Fitting a nanobody to a DUF4258 domain-containing protein

The site on this gammaproteobacterial DUF4258 domain-containing protein mixes acidic side chains, hydrophobic patches and exposed backbone. A binder has to cover the greasy parts while giving each polar group it buries a partner to replace water.

The target sequence is: MYSRHAQQRMQQRGISSQAVEWLLDFGHADYHRGREIFFWSRKSLARLAQQTSISHQQCQRLRRHYLVLDDGEIVTVGHRTTHFKRDRH

The starting nanobody is: QVQLVESGGGSVQPGESLRLSCQASGRNSGRLFMAWYRQAPGKQRELVARIQRNGATVYGDSAWGRFTISRDNTRNTVYLQMTSLNVEDTAVYYCNGIRILLSPEVILDSYWGRGTQVTVSS

This is the structural model for those sequences.
């Protein structure tokens, strides 16, 4: 079990396993220097909302989530800052 | 429990193409988040490509423009089509799968195949 650290972070930060699965399924991903960063853009979150029955409140909670993969392992799970920069993309 | 088996490696000359396959089997293996990695001698293992379940793809720096990842859900198989190969592509290519098990607690498992050797030499 390589992901025990990620599990601890999820619990400490209140990030559900469903939120992680959605990030991996639908999230926008960038790759830089050996790491993949999954996060929500407007487009990717809209796709999630189209394919699931999540509420507006759930979308607001999800939009700050991100995760990082390194060598096939989730090494970070967290929230972006509460003051979202609107120029991302 | 989950097995990943790579195939399709071999020796080729620069400019040639290869297609790698990775077949997943075992419980819940159809729900894996699948990727190809590679490791050249003396180097760290690096992402080549990932395919998300919605079909979106992520490519590592070495693969841009020359490699394509694809999926055949009926065979539970992920492919890496490699074209315009050069000597720097010589590596062991590994299939990776991430499984998330929900309830009662989250389990995050990472699975690796044994790898398939790709050798490009003139």
């Amino acid at each position: 079990m390589y992901s025990r650290h990620a599990q601890q972070r999820m619990q400490q930060r209140g990030i559900s396993s469903q939120a992680v699965e959605w990030l991996l399924d639908f999230g926008h991903a960038d790759y830089h220097r050996g790491r993949e960063i999954f996060f929500w853009s407007r487009k990717s979150l809209a796709r999630l909302a189209q394919q699931t029955s999540i509420s507006h409140q759930q979308c607001q909670r999800l939009r700050r989530h991100y995760l990082v993969l390194d060598d096939g392992e989730i090494v970070t799970v967290g929230h972006r800052t509460t003051h979202f920069k609107r120029d991302r993309h | 429990q989950v097995q990943l088996v790579e195939s399709g490696g071999g020796s080729v000359q620069p400019g040639e193409s290869l297609r790698l396959s990775c077949q997943a089997s075992g419980r819940n293996s159809g729900r894996l988040f699948m990727a190809w990695y590679r490791q050249a001698p003396g180097k760290q293992r690096e992402l080549v490509a990932r395919i998300q379940r919605n079909g979106a793809t992520v490519y590592g720096d070495s693969a841009w423009g020359r490699f394509t990842i694809s999926r055949d859900n009926t065979r539970n198989t992920v492919y890496l089509q490699m074209t315009s190969l050069n000597v720097e592509d010589t590596a062991v290519y590994y299939c990776n799968g991430i499984r998330i098990l929900l309830s009662p607690e989250v389990i995050l498992d990472s699975y690796w195949g044994r790898g398939t050797q790709v050798t490009v030499s003139s």

All structures and binding changes here come from computational modelling, and none is measured. Numbering runs sequentially along each chain, with no antibody scheme. Substitutions are always in the binder, and each round builds on the running best, initially the starting nanobody.

In round 1, Asn96Asp + Ile107Val + Leu108Ile is predicted to lose strength against the running best. In the binder's third hypervariable loop, CDR3, position 108 trades the target's Ile74 for its Met10, and Val107 finds target Tyr2. Asp96, like the asparagine, only grazes target Gly72, so an unpaired charge may be part of the cost.

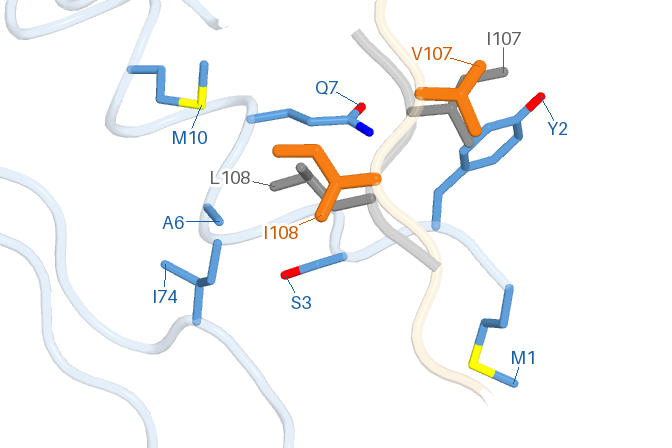
Leu108Ile and Ile107Val near target Tyr2, Met10 and Ile74, with old side chains gray, new ones orange and target residues blue. These views use one predicted model apiece and draw its polar contacts as dashes; the description keeps to bonds found in a majority of the models.

Round 2, Arg53Thr + Ile98Ala, is a predicted regression. Arg53 in CDR2 forms salt bridges with target Glu21 and Asp25; threonine still hydrogen-bonds to Asp25 but offers no charge. Ala98 also gives up isoleucine's contact with target Leu69, so either loss could matter.

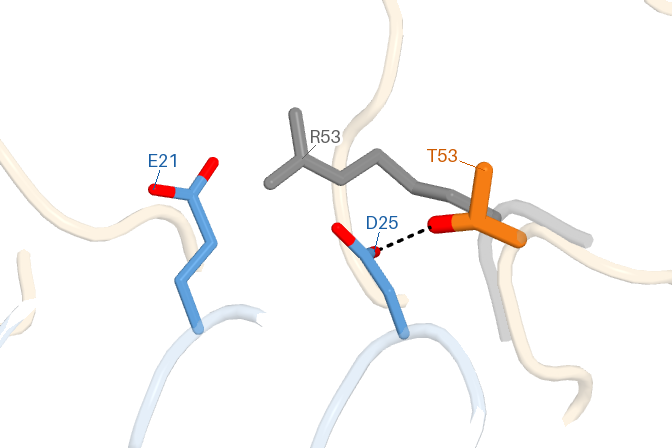
Arg53Thr beside target Glu21 and Asp25.

For round 3, Ile98Thr + Ser110Gly, the computed outcome is strongly negative. No reliable complex emerges, so only the old contacts offer clues: Ile98 rests on target Leu69, and Ser110 hydrogen-bonds to the backbone of target Gly72. Threonine is smaller and more polar than isoleucine, and glycine has no hydroxyl.

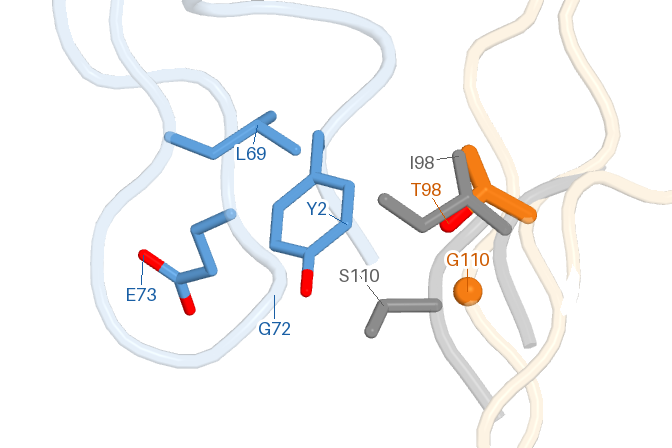
Ser110Gly and Ile98Thr near target Leu69 and Gly72.

The round 4 variant, Asn96Tyr + Ile107Met + Ser110Asp, loses much of its predicted strength and has no dependable placement. Ile107 has no steady partner to lose. Aspartate cannot donate a hydrogen bond as Ser110 does, and tyrosine may crowd target Gly72.

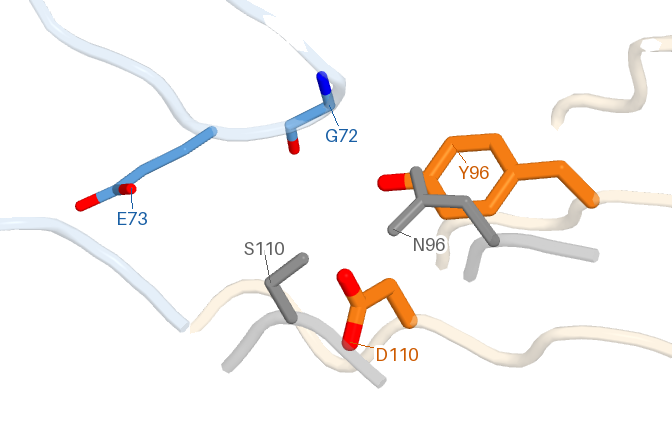
Ser110Asp and Asn96Tyr near target Gly72 and Glu73.

Round 5, Phe33Ser + Asn54Asp + Leu108Asp, is modelled as a step back. Ser33 in CDR1 loses the ring's packing on target Leu24 and Asp25, and Asp108 leaves target Ile74. Asp54 exchanges a hydrogen bond to the backbone of target Asp25 for a salt bridge with target Arg47, which apparently cannot offset the losses.

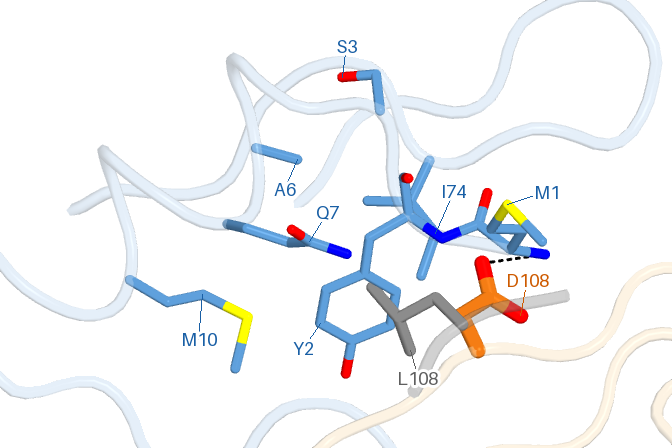
Leu108Asp near target Met1, Tyr2 and Ile74.

In round 6, Arg50Tyr + Gln52Glu computes as sharply negative for binding, with no trustworthy pose. In the running best, Arg50 pairs with target Glu36, and Gln52 hydrogen-bonds to the backbone of target Leu24 and Gly27. The variant removes a positive charge and swaps an amide donor for an acid, plausibly a poor match for this acidic face.

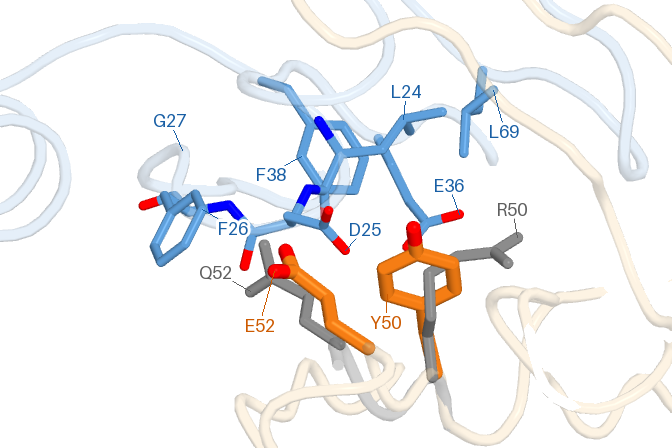
Gln52Glu and Arg50Tyr, laid onto the earlier pose, near target Leu24, Gly27 and Glu36.

Round 7 tries Arg50Tyr + Ile98Thr + Ile100Phe, and the predicted interaction weakens greatly. The binder's position is again uncertain. Two of these substitutions have already appeared in poor variants, so we learn little about a ring replacing Ile100, which lies against target Val20 and Glu21.

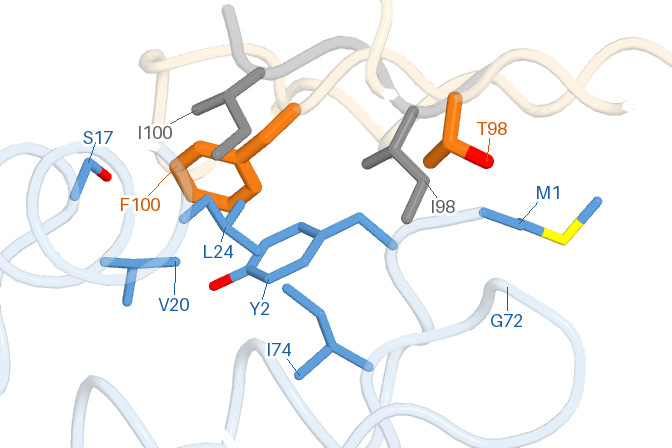
Ile100Phe and Ile98Thr near target Val20, Leu24 and Ile74.

Round 8, Asn96Trp + Ile107Thr, is a large predicted regression, without a credible complex. Neither original residue makes a firm target contact, so lost contacts do not explain it. Tryptophan may simply be too large at the base of CDR3.

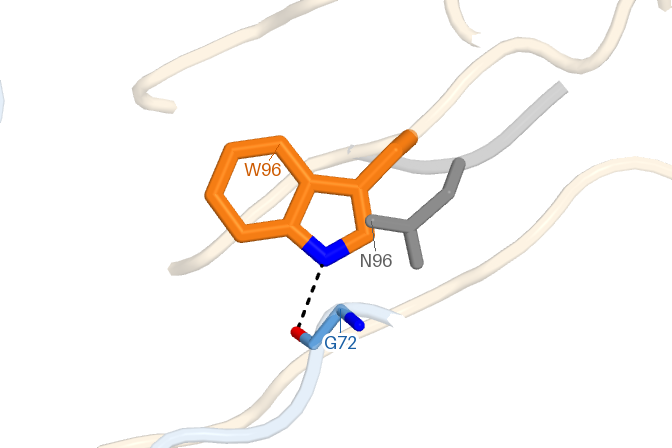
Asn96Trp near target Gly72.

For round 9, Val58Leu + Ile98Leu, the computed outcome is positive. Val58 in CDR2 only brushes the target, whereas leucine settles onto the strand residues Ala29, Asp30, Tyr31 and Glu36 there. Leu98 keeps target Leu69 and adds Gly72. Better reach and shape probably help, though the pair must share the credit. This variant becomes the running best.

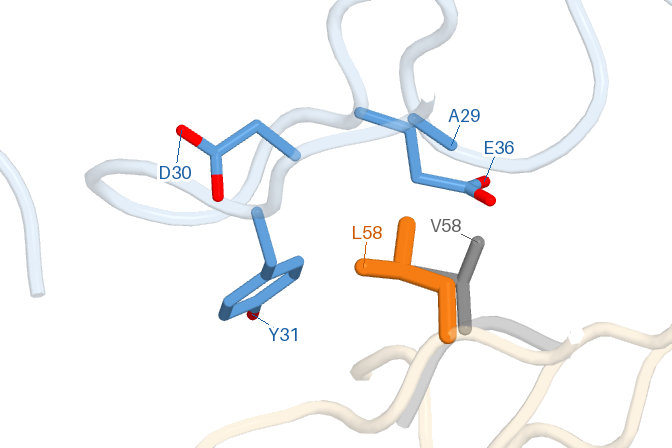
Val58Leu beside target Ala29, Asp30, Tyr31 and Glu36.

The round 10 variant, Leu58Asn + Ser110Gly, is predicted to bind more weakly than the new running best. Asn58 hydrogen-bonds to target Glu36 and retains Ala29, but no longer covers Asp30 or Tyr31. Gly110 drops the bond to target Gly72. The new polar contact seems too little compensation.

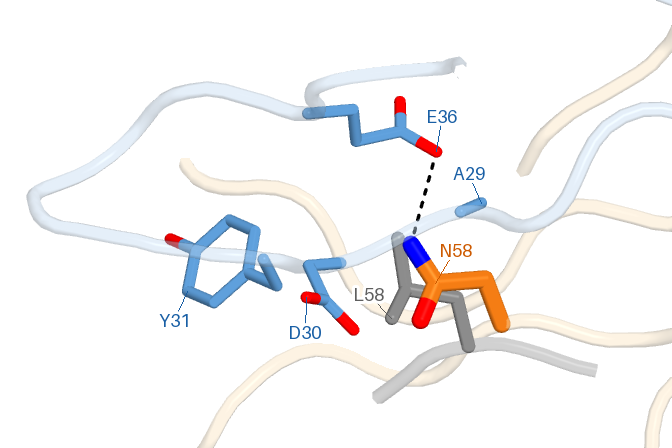
Leu58Asn beside target Ala29, Asp30, Tyr31 and Glu36.

Round 11, Arg50Val + Val106Thr + Ser110Pro, is modelled as a steep decline. Val50 loses the salt bridge to target Glu36, Thr106 abandons target Tyr2, Met10 and Ser17, and Pro110 cannot donate a bond to target Gly72. The damage is too widespread to assign to one position.

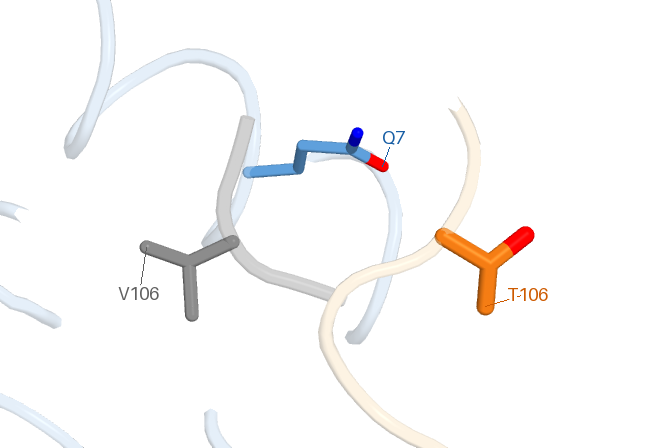
Val106Thr near target Gln7, with the old binder laid onto the new pose.

In round 12, Phe33Asp + Asn54Lys + Glu105Tyr computes as negative for binding. Asp33 still touches target Leu24 but puts its charge beside target Asp25, a likely repulsion. Lys54 lies against target Asp25 and Phe26 without the former backbone bond, and Tyr105 adds little. The binder's Arg31 also loses its salt bridge to target Glu21.

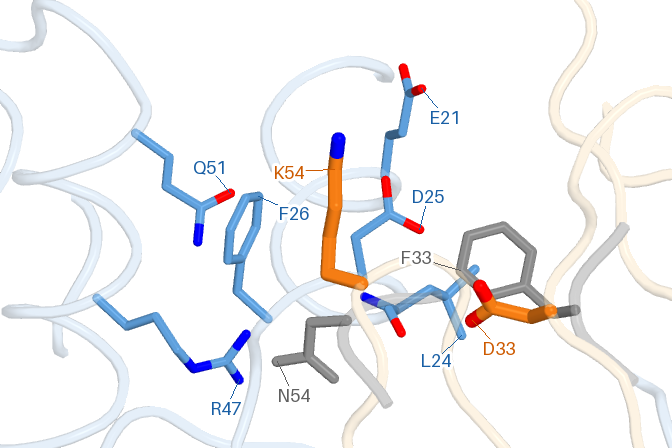
Asn54Lys and Phe33Asp near target Leu24, Asp25 and Phe26.

Round 13 tries Tyr59Lys + Asn96Tyr + Ser103Arg, and predicted strength falls heavily, leaving no reliable pose. All three original residues only skim the target. An aromatic at 96 has now accompanied this result repeatedly, which suggests crowding, although it is never tested alone.

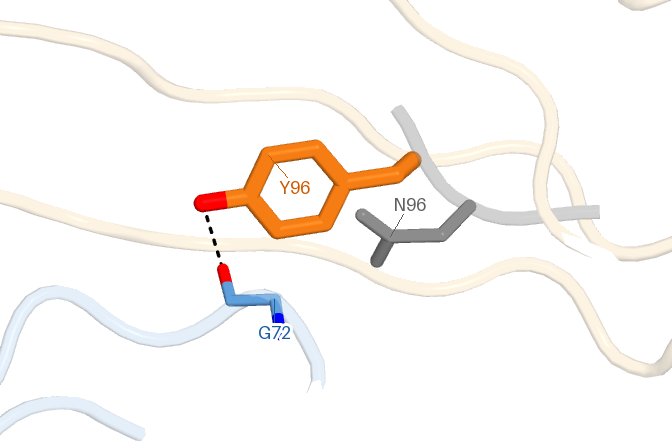
Asn96Tyr near target Gly72.

Round 14, Arg31Gly + Leu58Ala, is a major predicted regression. Gly31 forfeits the salt bridge to target Glu21, and Ala58 is too short to hold the patch around target Tyr31. Trimming both side chains removes charge pairing and packing together.

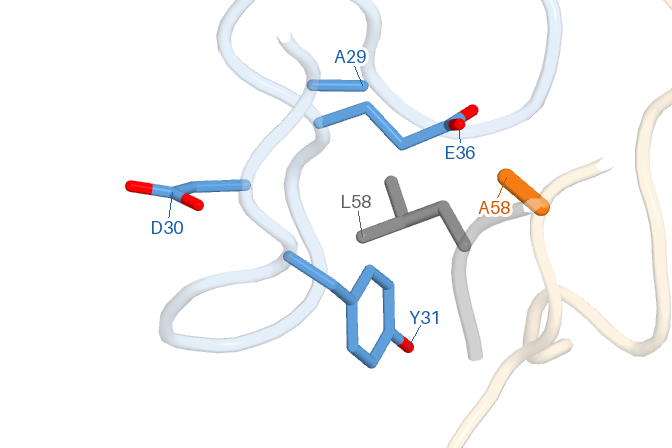
Leu58Ala near target Ala29, Asp30, Tyr31 and Glu36.

For round 15, Gln52His + Leu98Trp, the computed outcome is strongly negative and the pose unresolved. Histidine may be unable to reproduce glutamine's bonds to the backbone of target Leu24 and Gly27. Tryptophan may also overfill leucine's space beside target Leu69 and Gly72.

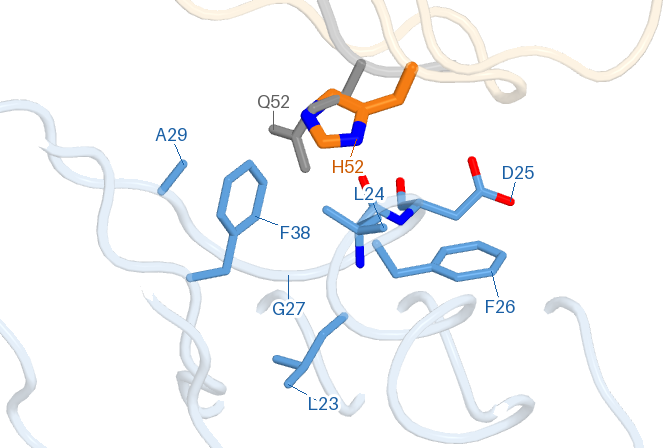
Gln52His near target Leu24, Gly27 and Phe38.

The round 16 variant, Val106Asp + Leu108Gln + Asp109Tyr, gains predicted strength. Leu108 had contacted target Met1, Tyr2 and Ile74; glutamine lies against Ser3, Glu73 and Ile74 and hydrogen-bonds to the Ile74 backbone. Asp106 gives up valine's packing, while the binder's Ile107 gains target Ala6, and position 109 has no steady partner before or after. Gln108 is the likeliest contributor, since its amide suits exposed backbone, but it is not isolated. All three are carried forward, even though Leu98 loosens from the target and Arg53 loses target Glu21.

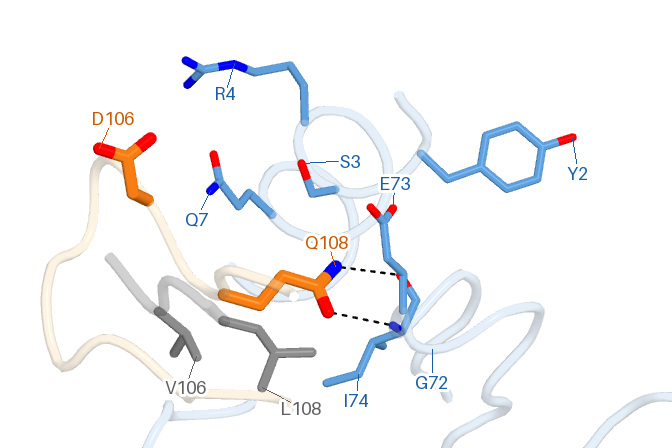
Leu108Gln and Val106Asp near target Ser3, Gln7, Glu73 and Ile74.

Round 17, Arg50Pro + Leu58Phe + Leu98Val, is modelled as a large setback. Pro50 loses the salt bridge to target Glu36 and the packing on Leu69. Phe58, despite its size, misses target Asp30 and Tyr31, so bulk appears no substitute for fit. Position 98 makes only glancing contact either way.

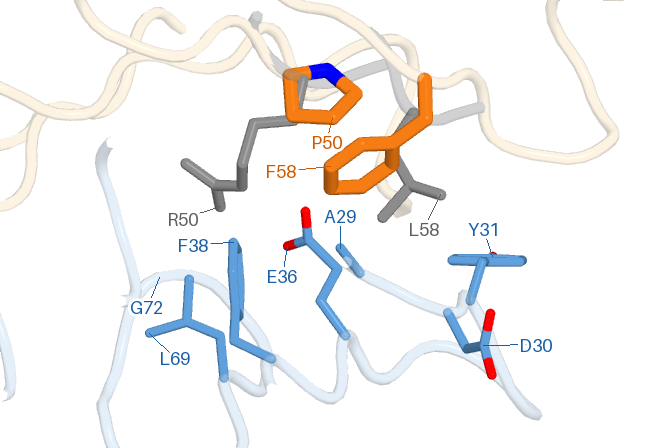
Leu58Phe and Arg50Pro near target Tyr31, Glu36 and Leu69.

In round 18, Asn54Arg + Leu102Phe + Asp106Phe computes as about flat, and the running best stays. Phe106 covers target Ala6, Gln7, Met10 and Ile74, but the binder's Ile107 loses its hold on that same helix. Arg54 trades the bond to target Asp25's backbone for one to target Gln51, and Phe102 remains peripheral. These exchanges seem to cancel.

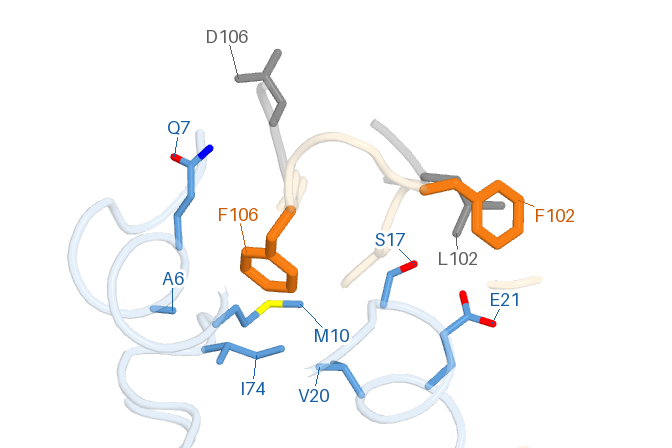
Asp106Phe and Leu102Phe near target Gln7, Met10 and Ser17, with the old binder laid onto the new pose.

Round 19 tries Arg50Thr + Leu58Ile + Asp106Leu, which roughly keeps the predicted strength of the running best without replacing it. The pose shifts. Thr50 hydrogen-bonds to target Glu36 in place of the salt bridge, Ile58 retains only target Ala29, and Leu106 picks up target Met10, Ser17 and Val20. Arg50 is therefore replaceable in this setting, perhaps because Glu36 still has a partner and new packing compensates.

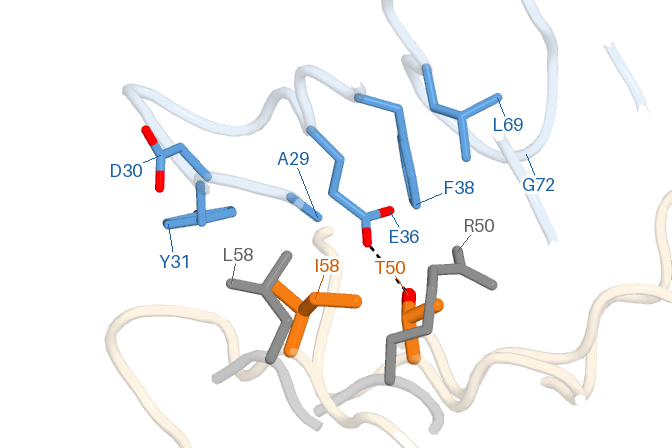
Leu58Ile and Arg50Thr near target Ala29, Tyr31 and Glu36.

The best design overall is that of round 16, carrying Val58Leu + Ile98Leu + Val106Asp + Leu108Gln + Asp109Tyr. Its interface is confidently modelled, and it is predicted to bind far better than the start.

Its sequence is: QVQLVESGGGSVQPGESLRLSCQASGRNSGRLFMAWYRQAPGKQRELVARIQRNGATLYGDSAWGRFTISRDNTRNTVYLQMTSLNVEDTAVYYCNGLRILLSPEDIQYSYWGRGTQVTVSS

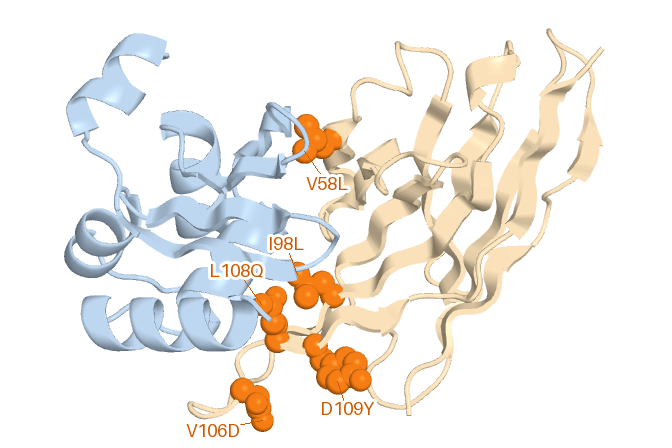
The final complex, target pale blue and binder pale orange, with side chains that differ from the start as orange spheres.

Remembering that every substitution was tested in company, the predictions favor well-fitted hydrophobic side chains: Phe33 on target Leu24, Leu58 across the strand around target Tyr31, Ile100 on target Val20 and Leu24, and Ile107 on target Ala6 and Met10. They favor neutral hydrogen-bonding groups facing exposed backbone, with Gln52 at target Leu24 and Gly27, Gln108 at target Ile74, and Ser110 at target Gly72. The target's acids are met by arginines, Arg45 at Asp71, Arg53 at Asp25 and Arg50 at Glu36, although threonine can serve at 50 alongside other changes.

Position 106 accepts varied chemistry, while 98 fares best in the models as leucine or isoleucine. The predictions argue against aromatics at 96, acids at 33 or 52, shrinking Leu58, removing the Ser110 hydroxyl, and giving position 50 a side chain that cannot engage target Glu36.